# Antibody variants at a helical surface of a Streptomycetaceae flavoprotein

The starting design was an antibody Fv whose loops lay across two helical stretches of its target, a flavoprotein from Streptomycetaceae. All structures and binding effects described here were computed, not measured.

Target sequence: MTGDQPVLYLLGTGAQPVLTIAAAVEQAQADGWRVCLGLTPTAARWLHPYLAGLEALTGAPVRSHYKLPGEEDVWPTADVVLLAPATFNTINRWALGLTDSFVVGYAAEALGRGIPTVALPCVNAALAAHPQYARSVETLRLAGARVVLPETNTAPGQDDTPDFGWALALHEARNALQHPAP

Starting design: VH: EVQLVESGGGLVQPGRSLRLSCTASGFTFSDYFMSWVRQAPGKGLEWVAEINTKKYDSHTEYAESVKGRFTISRDDSKSIVYLQMNSLRTEDTALYYCTRVKVEFITPPTQFVTYMDVWGKGTTVTVSS VL: DIQMTQSPSSVSASVGDRVTITCRASQSIYLWLNWYQQKPGKAPKLLIYAASNLQSGVPSRFSGSGSGTDFTLTISSLQPEDFASYFCQQSFIYPITFGGGTKVEME

A model of the two together, with the target as the first chain:
Amino acid sequence: MTGDQPVLYLLGTGAQPVLTIAAAVEQAQADGWRVCLGLTPTAARWLHPYLAGLEALTGAPVRSHYKLPGEEDVWPTADVVLLAPATFNTINRWALGLTDSFVVGYAAEALGRGIPTVALPCVNAALAAHPQYARSVETLRLAGARVVLPETNTAPGQDDTPDFGWALALHEARNALQHPAP
Amino acid sequence: EVQLVESGGGLVQPGRSLRLSCTASGFTFSDYFMSWVRQAPGKGLEWVAEINTKKYDSHTEYAESVKGRFTISRDDSKSIVYLQMNSLRTEDTALYYCTRVKVEFITPPTQFVTYMDVWGKGTTVTVSS
Amino acid sequence: DIQMTQSPSSVSASVGDRVTITCRASQSIYLWLNWYQQKPGKAPKLLIYAASNLQSGVPSRFSGSGSGTDFTLTISSLQPEDFASYFCQQSFIYPITFGGGTKVEME
């Protein structure tokens, strides 16, 4: 369609790997993406020292709220949506259609618009055992989301590098661009 | 030359209030986060509070031990950061340092980091009856 | 809150010795670890930021390493001016926390 870079909406939530999201933005840019970064209120608070740097890095406003009436949309249309890290709360709200936050609202809308959507959850074993989690994942997959589970995700504090889960997330985003039907 | 000069320390009774000031010079004050770190006599360092730039609404963060009692603020026109300390307790007795916090982009690995690159000499607060 | 545990709490050493100080975080802080030096009666001074980056003006005998939960400050050949206390500090998540410190003193 355009001759320009494909657009990635990178949507981060309040799991500790979000604190390393600058590396993911830079890697996505190196992969050829135009990155638009969205953060839940919790993630934005945690990254508060770095919001100015992230805005400069992406070249677009970092968003954590719905637009106010009358405001212009400052982001181009997404080619792929990547929700990473996705908390237990985020996965469940998304599956249930609870769109009271910008991040979940856009992820839910992306499914309805047929935009390829990838999620990389970051959920500890105790929460992952809750029966609602498996149901939410199934619901999202039936809706066409690519939810990448759990042998690829570890809780913060494991012997991971900051980029281990990010490399997988970005690989799946590239795959979703090239193969839009799951 | 970059300098931070604290003032306002003193001897106060428990339950009273005190306001510390930190006057900055030699850099563009409005571009930097500022923080307070304290050190009880013969003890280690304890972070107290931090304040972001005015561009980010001067967002503040506090140690749990002081939350609700202490307020950090800044006056960019005077290049001063303040620490208002209310309901003082004996365990607040310490040397209080003002610090400049730098945000730096590093690679590799790619990340934004913070550190306290400039410290004042401190001002002493003693809370005793 | 992230607890930072330094060891040893003190070390007696002689000029020329290699000194190693360790700092352990209660959870992964990736590379968000800084080291400060404090001489008696003086304010702390930044030595190393982000685990291994030497601050301008700090002698090359100082080095830092580690990631995740385990970090090390090394002084390769101790000098008379290095007798001081050393503190690690995580800057990964609020509240910002320091290790308990390590006092390096003359044997």

Antibody residues are marked HC for the heavy chain or LC for the light chain, and are numbered sequentially along each.

Target Tyr50 sat in the middle of the interface, with HC Val103, HC Phe112 and HC Thr114 of CDR-H3 gathered around it and LC Trp32 supplying a hydrogen bond. The other HC loops covered nearby target residues, including His48 and Pro49. On the other helical stretch, HC Thr110 hydrogen-bonded to target Glu26, while the LC reached target Gln16, Leu19 and Thr20. This design was the first template, meaning the best design so far, on which replacements were made and against which they were judged.

## HC Asn52Gln and LC Phe92Ala

With HC Asn52Gln and LC Phe92Ala, predicted affinity was far lower. In CDR-H2, HC Asn52 had hydrogen-bonded to target His48, and in CDR-L3, LC Phe92 had rested against target Leu19. A longer amide could have misplaced the hydrogen bond, and alanine offered less hydrophobic surface, but the design had no reliable pose in which to check either idea.

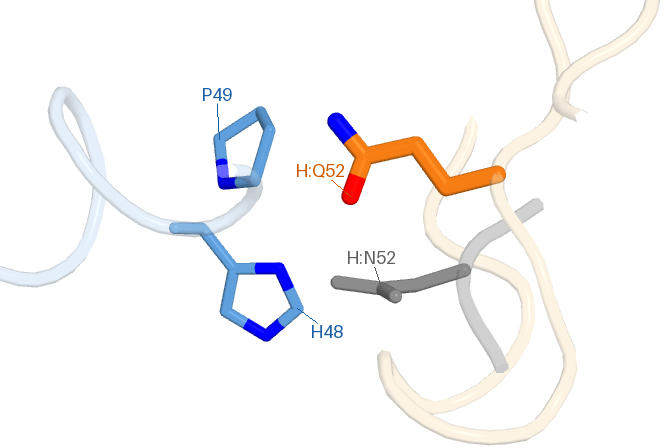
HC Asn52Gln beside target His48 and Pro49, with the old side chain gray, the new one orange and target residues blue. Each close-up shows one of several predicted models, with close polar atoms joined by dashes; a bond that most other predictions lack is treated as absent in the text.

## HC Val103Phe and HC Thr114Leu

Pairing HC Val103Phe with HC Thr114Leu also gave much lower predicted affinity. Both original side chains were compact and lay against target Tyr50. Enlarging them together may have crowded that ring, although the new arrangement could not be modelled with confidence.

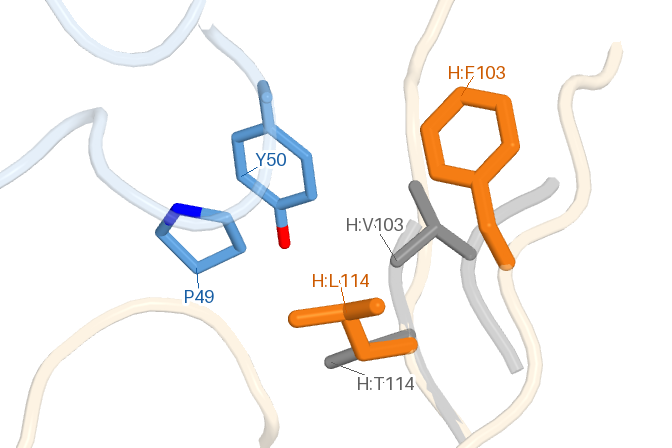
HC Val103Phe and HC Thr114Leu, laid onto the template's pose, near target Pro49 and Tyr50.

## HC Val103Phe and LC Tyr30Trp

When HC Val103Phe came with LC Tyr30Trp, predicted affinity was again far lower. LC Tyr30, in CDR-L1, had touched target Thr20, Thr161 and Pro162; where tryptophan would sit remained uncertain. Suspicion fell on HC Phe103, shared by two poor designs, though it was never tested alone.

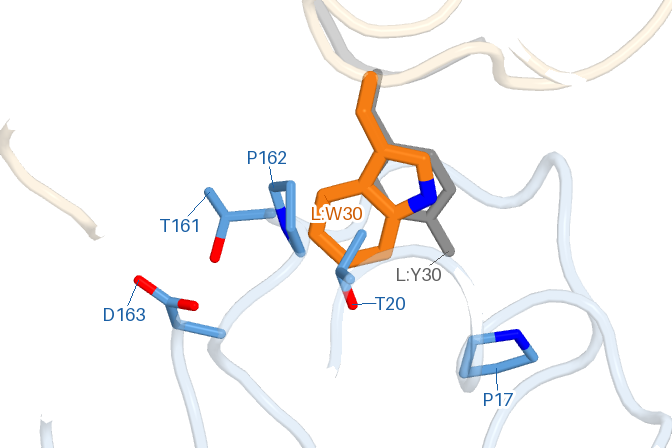
LC Tyr30Trp, overlaid on the template's pose, near target Thr20, Thr161 and Pro162.

## HC Phe33Trp and LC Phe92Asp

The design carrying HC Phe33Trp and LC Phe92Asp had much lower predicted affinity, leaving the start as the template. HC Phe33, in CDR-H1, had leaned on target Pro49, and LC Phe92 on target Leu19. No dependable pose emerged, but extra bulk against the proline or a charge beside the leucine could each have been costly.

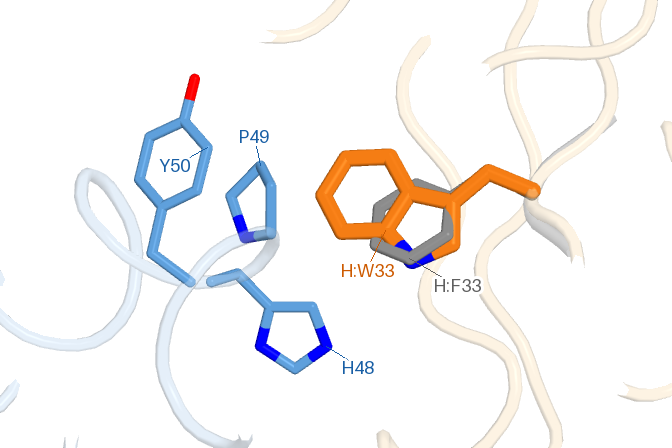
HC Phe33Trp, placed on the template's pose, with target His48, Pro49 and Tyr50.

## HC Thr107Arg and HC Thr114Asn

Two CDR-H3 replacements, HC Thr107Arg and HC Thr114Asn, made predicted affinity higher, and both entered the template. HC Thr107 had only grazed target Glu26, whereas the longer, positively charged arginine formed a salt bridge with it. HC Asn114 kept the threonine's packing against target Tyr50 and added a hydrogen bond. Either new polar interaction, or both, could have accounted for the gain.

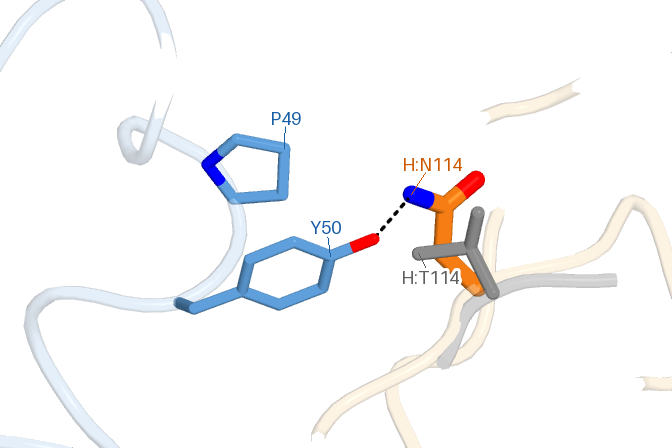
HC Thr114Asn next to target Pro49 and Tyr50.

## HC Phe33Tyr and HC Phe112Thr

After HC Phe33Tyr and HC Phe112Thr, predicted affinity was far lower than the new template's. HC Phe33 had contacted target His48 and Pro49, while HC Phe112 had covered target Ala22, Tyr50, Gly53 and Leu54. Threonine was probably too small and polar for that largely hydrophobic patch, but without a trustworthy pose, harm from the tyrosine's added hydroxyl could not be excluded.

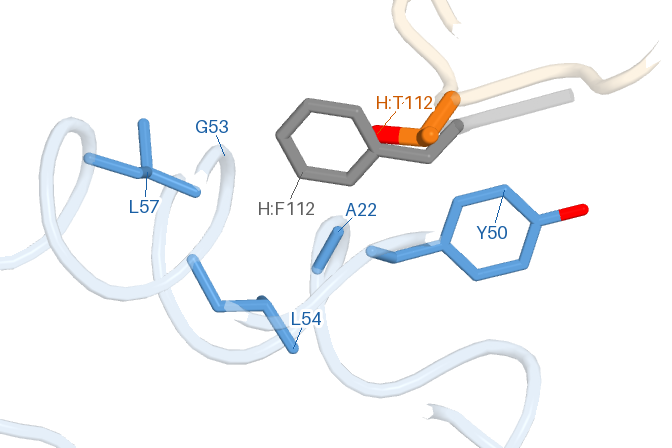
HC Phe112Thr, laid onto the template's pose, among target Ala22, Tyr50, Gly53 and Leu54.

## HC Phe112Leu and LC Trp32Gln

Combining HC Phe112Leu with LC Trp32Gln left predicted affinity much lower. Both lost rings had engaged target Tyr50, the phenylalanine by packing and the CDR-L1 tryptophan by a hydrogen bond; the latter had also touched target Thr20. The new contacts were unresolved, but removing both aromatics plausibly undermined the centre of the interface.

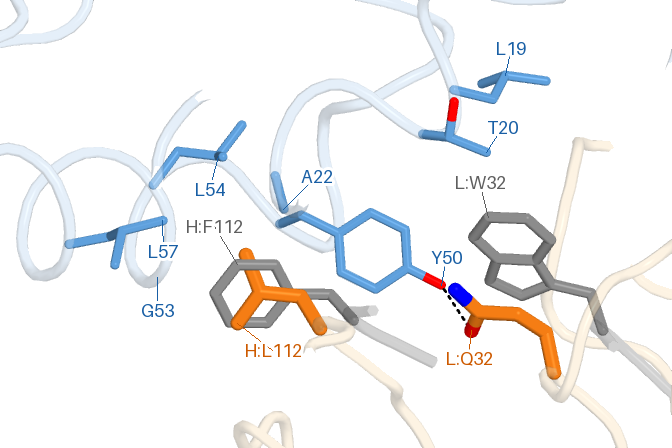
HC Phe112Leu and LC Trp32Gln with target Leu19, Thr20, Ala22, Tyr50 and Leu54.

## HC Phe33Leu and LC Ile96Tyr

HC Phe33Leu together with LC Ile96Tyr yielded higher predicted affinity, and this design became the template. HC Leu33 stayed against target Pro49 but gave up target His48. In CDR-L3, LC Tyr96 just brushed target Pro49, where isoleucine had made no consistent contact. Elsewhere, HC Asn114 lost its packing on target Tyr50, LC Tyr30 left target Thr20, and LC Gln27 lost its hydrogen bond to target Gln16. These contacts did not explain the improvement.

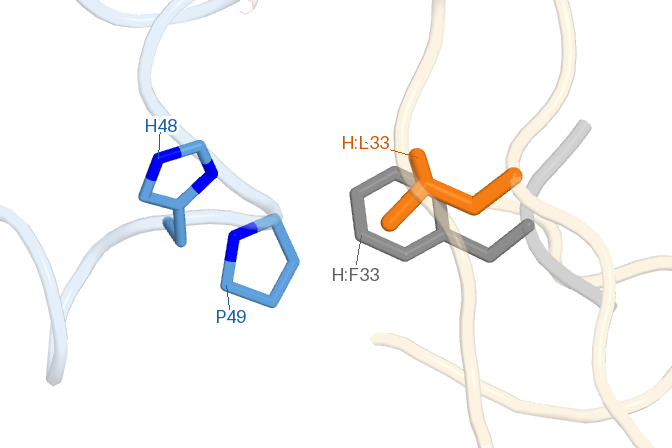
HC Phe33Leu beside target His48 and Pro49.

## HC Phe105Leu and HC Asn114Ser

With HC Phe105Leu and HC Asn114Ser, predicted affinity was about the same, so neither was kept. In CDR-H3, HC Phe105 had only skimmed target Glu26 and Leu57, and leucine made no lasting contact. HC Ser114 preserved the hydrogen bond to target Tyr50 and also packed against it, while LC Tyr30 picked up target Thr161. Another small polar residue thus seemed able to stand in for asparagine.

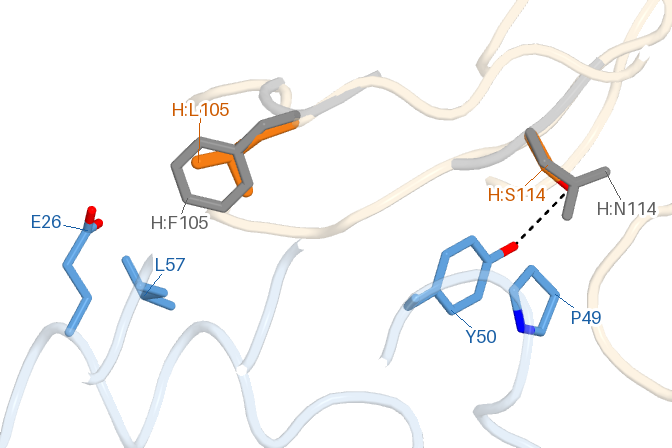
HC Asn114Ser and HC Phe105Leu with target Glu26, Pro49, Tyr50 and Leu57.

## LC Trp32Met and LC Phe92Ala

LC Trp32Met and LC Phe92Ala brought higher predicted affinity and were carried forward. In the template, LC Trp32 had touched target Leu19 and hydrogen-bonded to target Tyr50; flexible methionine gave up the bond and nestled against both. LC Phe92 had covered target Gln16 and Leu19, whereas alanine scarcely reached target Leu19 and Trp46.

Around them, HC Gln111 gained a hydrogen bond to the backbone of target Leu19, the LC Ser28 backbone gained one to target Gln16, and LC Tyr30 met target Leu19. HC Tyr56 lost its bond to the backbone of target Leu51. Trimming two large rings may have let neighbouring residues settle closer. LC Ala92 had also appeared alongside HC Gln52, so that earlier loss may have owed more to the glutamine, though the backgrounds differed.

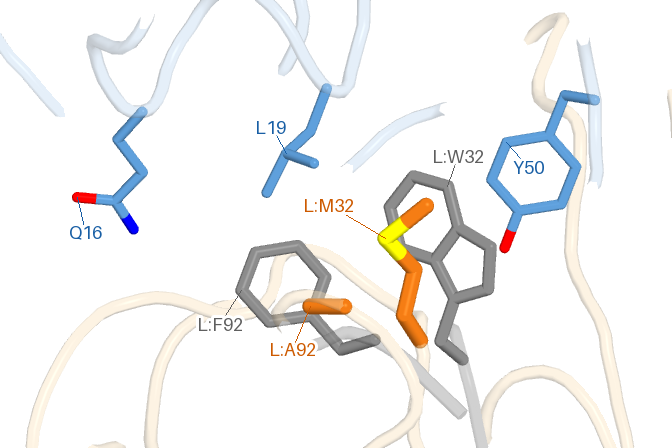
LC Trp32Met and LC Phe92Ala near target Gln16, Leu19 and Tyr50.

## HC Phe112His and LC Tyr30Ala

For HC Phe112His plus LC Tyr30Ala, predicted affinity was lower. The more polar histidine retained target Tyr50, Gly53 and Leu54 but lost target Ala22. LC Tyr30 had spread over target Gln16, Leu19, Thr20 and Pro162, while alanine merely grazed the threonine. The hydrogen bond from LC Ser28 disappeared too. Thinner packing at either site could have been responsible.

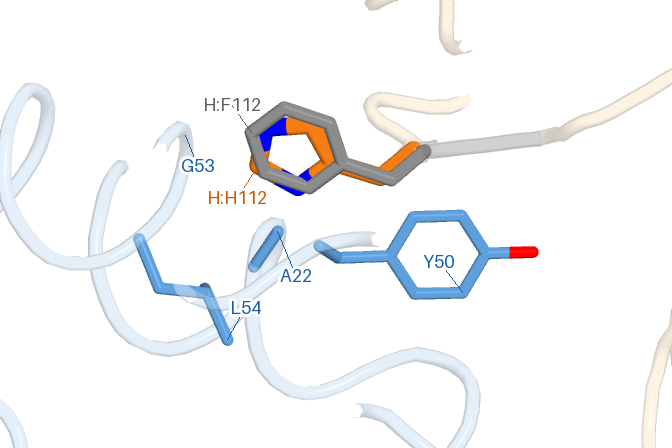
HC Phe112His among target Ala22, Tyr50, Gly53 and Leu54.

## HC Lys54Glu and HC Asn114His

Introducing HC Lys54Glu and HC Asn114His led to lower predicted affinity. HC His114 lay against target Pro49 and Tyr50 but lacked asparagine's hydrogen bond to the tyrosine, and HC Arg107 gained packing on target Glu26. The missing bond was a plausible cause. HC position 54, in CDR-H2, had no stable contact before or after, although its charge reversal could have acted at a distance.

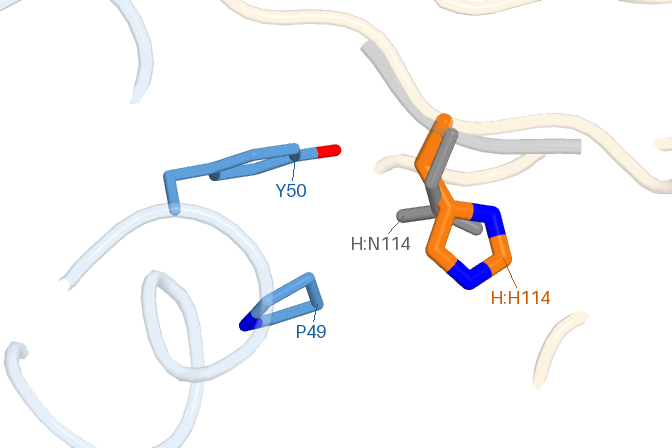
HC Asn114His beside target Pro49 and Tyr50.

## HC Thr110Arg and LC Pro95Asn

HC Thr110Arg and LC Pro95Asn left predicted affinity essentially unchanged, and the template stood. HC Thr110 had touched target Ala22, Ala23 and Glu26, hydrogen-bonding to the last. Arginine still touched the latter two, but bonded instead to target Gln27 and, backbone to backbone, to target Ala23. LC position 95, in CDR-L3, had no persistent contact either way. HC Phe105 gained target Ala22 and Glu26 as LC Met32 lost target Tyr50, so the exchanges may have cancelled out.

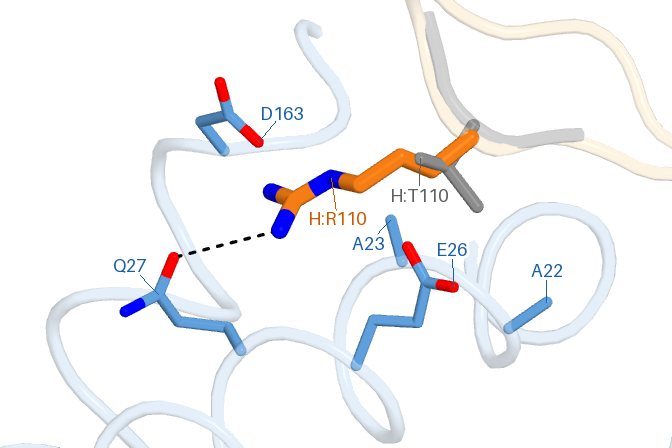
HC Thr110Arg with target Ala22, Ala23, Glu26 and Gln27.

## HC Val103Ala and HC Phe112Ile

The design with HC Val103Ala and HC Phe112Ile had lower predicted affinity and was set aside. Alanine kept valine's contacts with target Pro49 and Tyr50. Isoleucine touched target Leu19 and Tyr50, ceding target Ala22, Gly53 and Leu54 to HC Phe105. HC Gln111 lost its hydrogen bond, and LC Met32 parted from target Tyr50. This rearrangement apparently fitted less well, though the two replacements could not be separated.

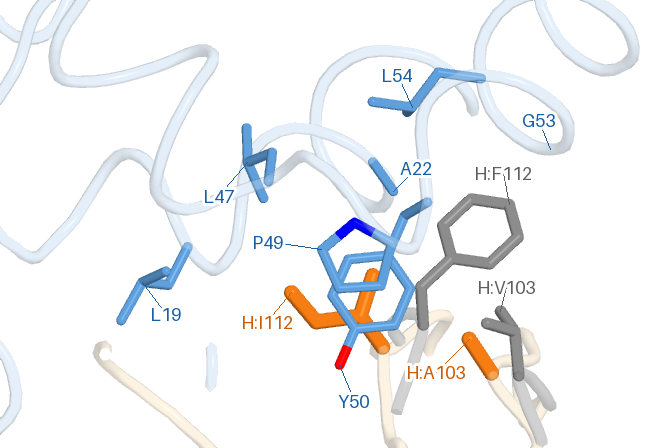
HC Phe112Ile and HC Val103Ala near target Leu19, Ala22, Pro49, Tyr50 and Leu54.

## What this target wanted from a binder

The best design in the series carried HC Phe33Leu, HC Thr107Arg, HC Thr114Asn, LC Trp32Met, LC Phe92Ala and LC Ile96Tyr. Its predicted affinity was far higher than the start's, and its interface was modelled with confidence.

Final design: VH: EVQLVESGGGLVQPGRSLRLSCTASGFTFSDYLMSWVRQAPGKGLEWVAEINTKKYDSHTEYAESVKGRFTISRDDSKSIVYLQMNSLRTEDTALYYCTRVKVEFIRPPTQFVNYMDVWGKGTTVTVSS VL: DIQMTQSPSSVSASVGDRVTITCRASQSIYLMLNWYQQKPGKAPKLLIYAASNLQSGVPSRFSGSGSGTDFTLTISSLQPEDFASYFCQQSAIYPYTFGGGTKVEME

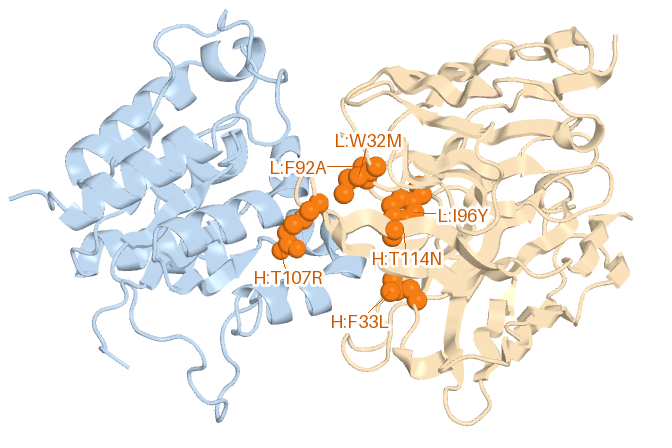
The whole final complex, with the target pale blue, the binder pale orange and side chains that differ from the start as orange spheres.

Because replacements came in pairs, preferences at single positions remained inferences. Around target Tyr50, the predictions favored phenylalanine at HC 112 to span both helical stretches, a compact valine at HC 103, and a small hydrogen-bonding residue, asparagine or serine, at HC 114. Leucine at HC 33 suited target Pro49. Near target Leu19, they favored keeping LC Tyr30 beside a flexible LC Met32 and a small LC Ala92.

Polar partners surrounded this core: HC Asn52 hydrogen-bonded to target His48, while HC Arg107, HC Lys55 and the framework residue HC Glu61 formed salt bridges with target Glu26, Glu55 and Arg45, respectively. HC 105, HC 110 and LC 95 appeared tolerant of the changes tried. The predictions argued against replacing HC Phe112 or LC Tyr30, lengthening HC Asn52, putting bulky residues at HC 103 or HC 114, enlarging the ring at HC 33, and placing a negative charge beside target Leu19.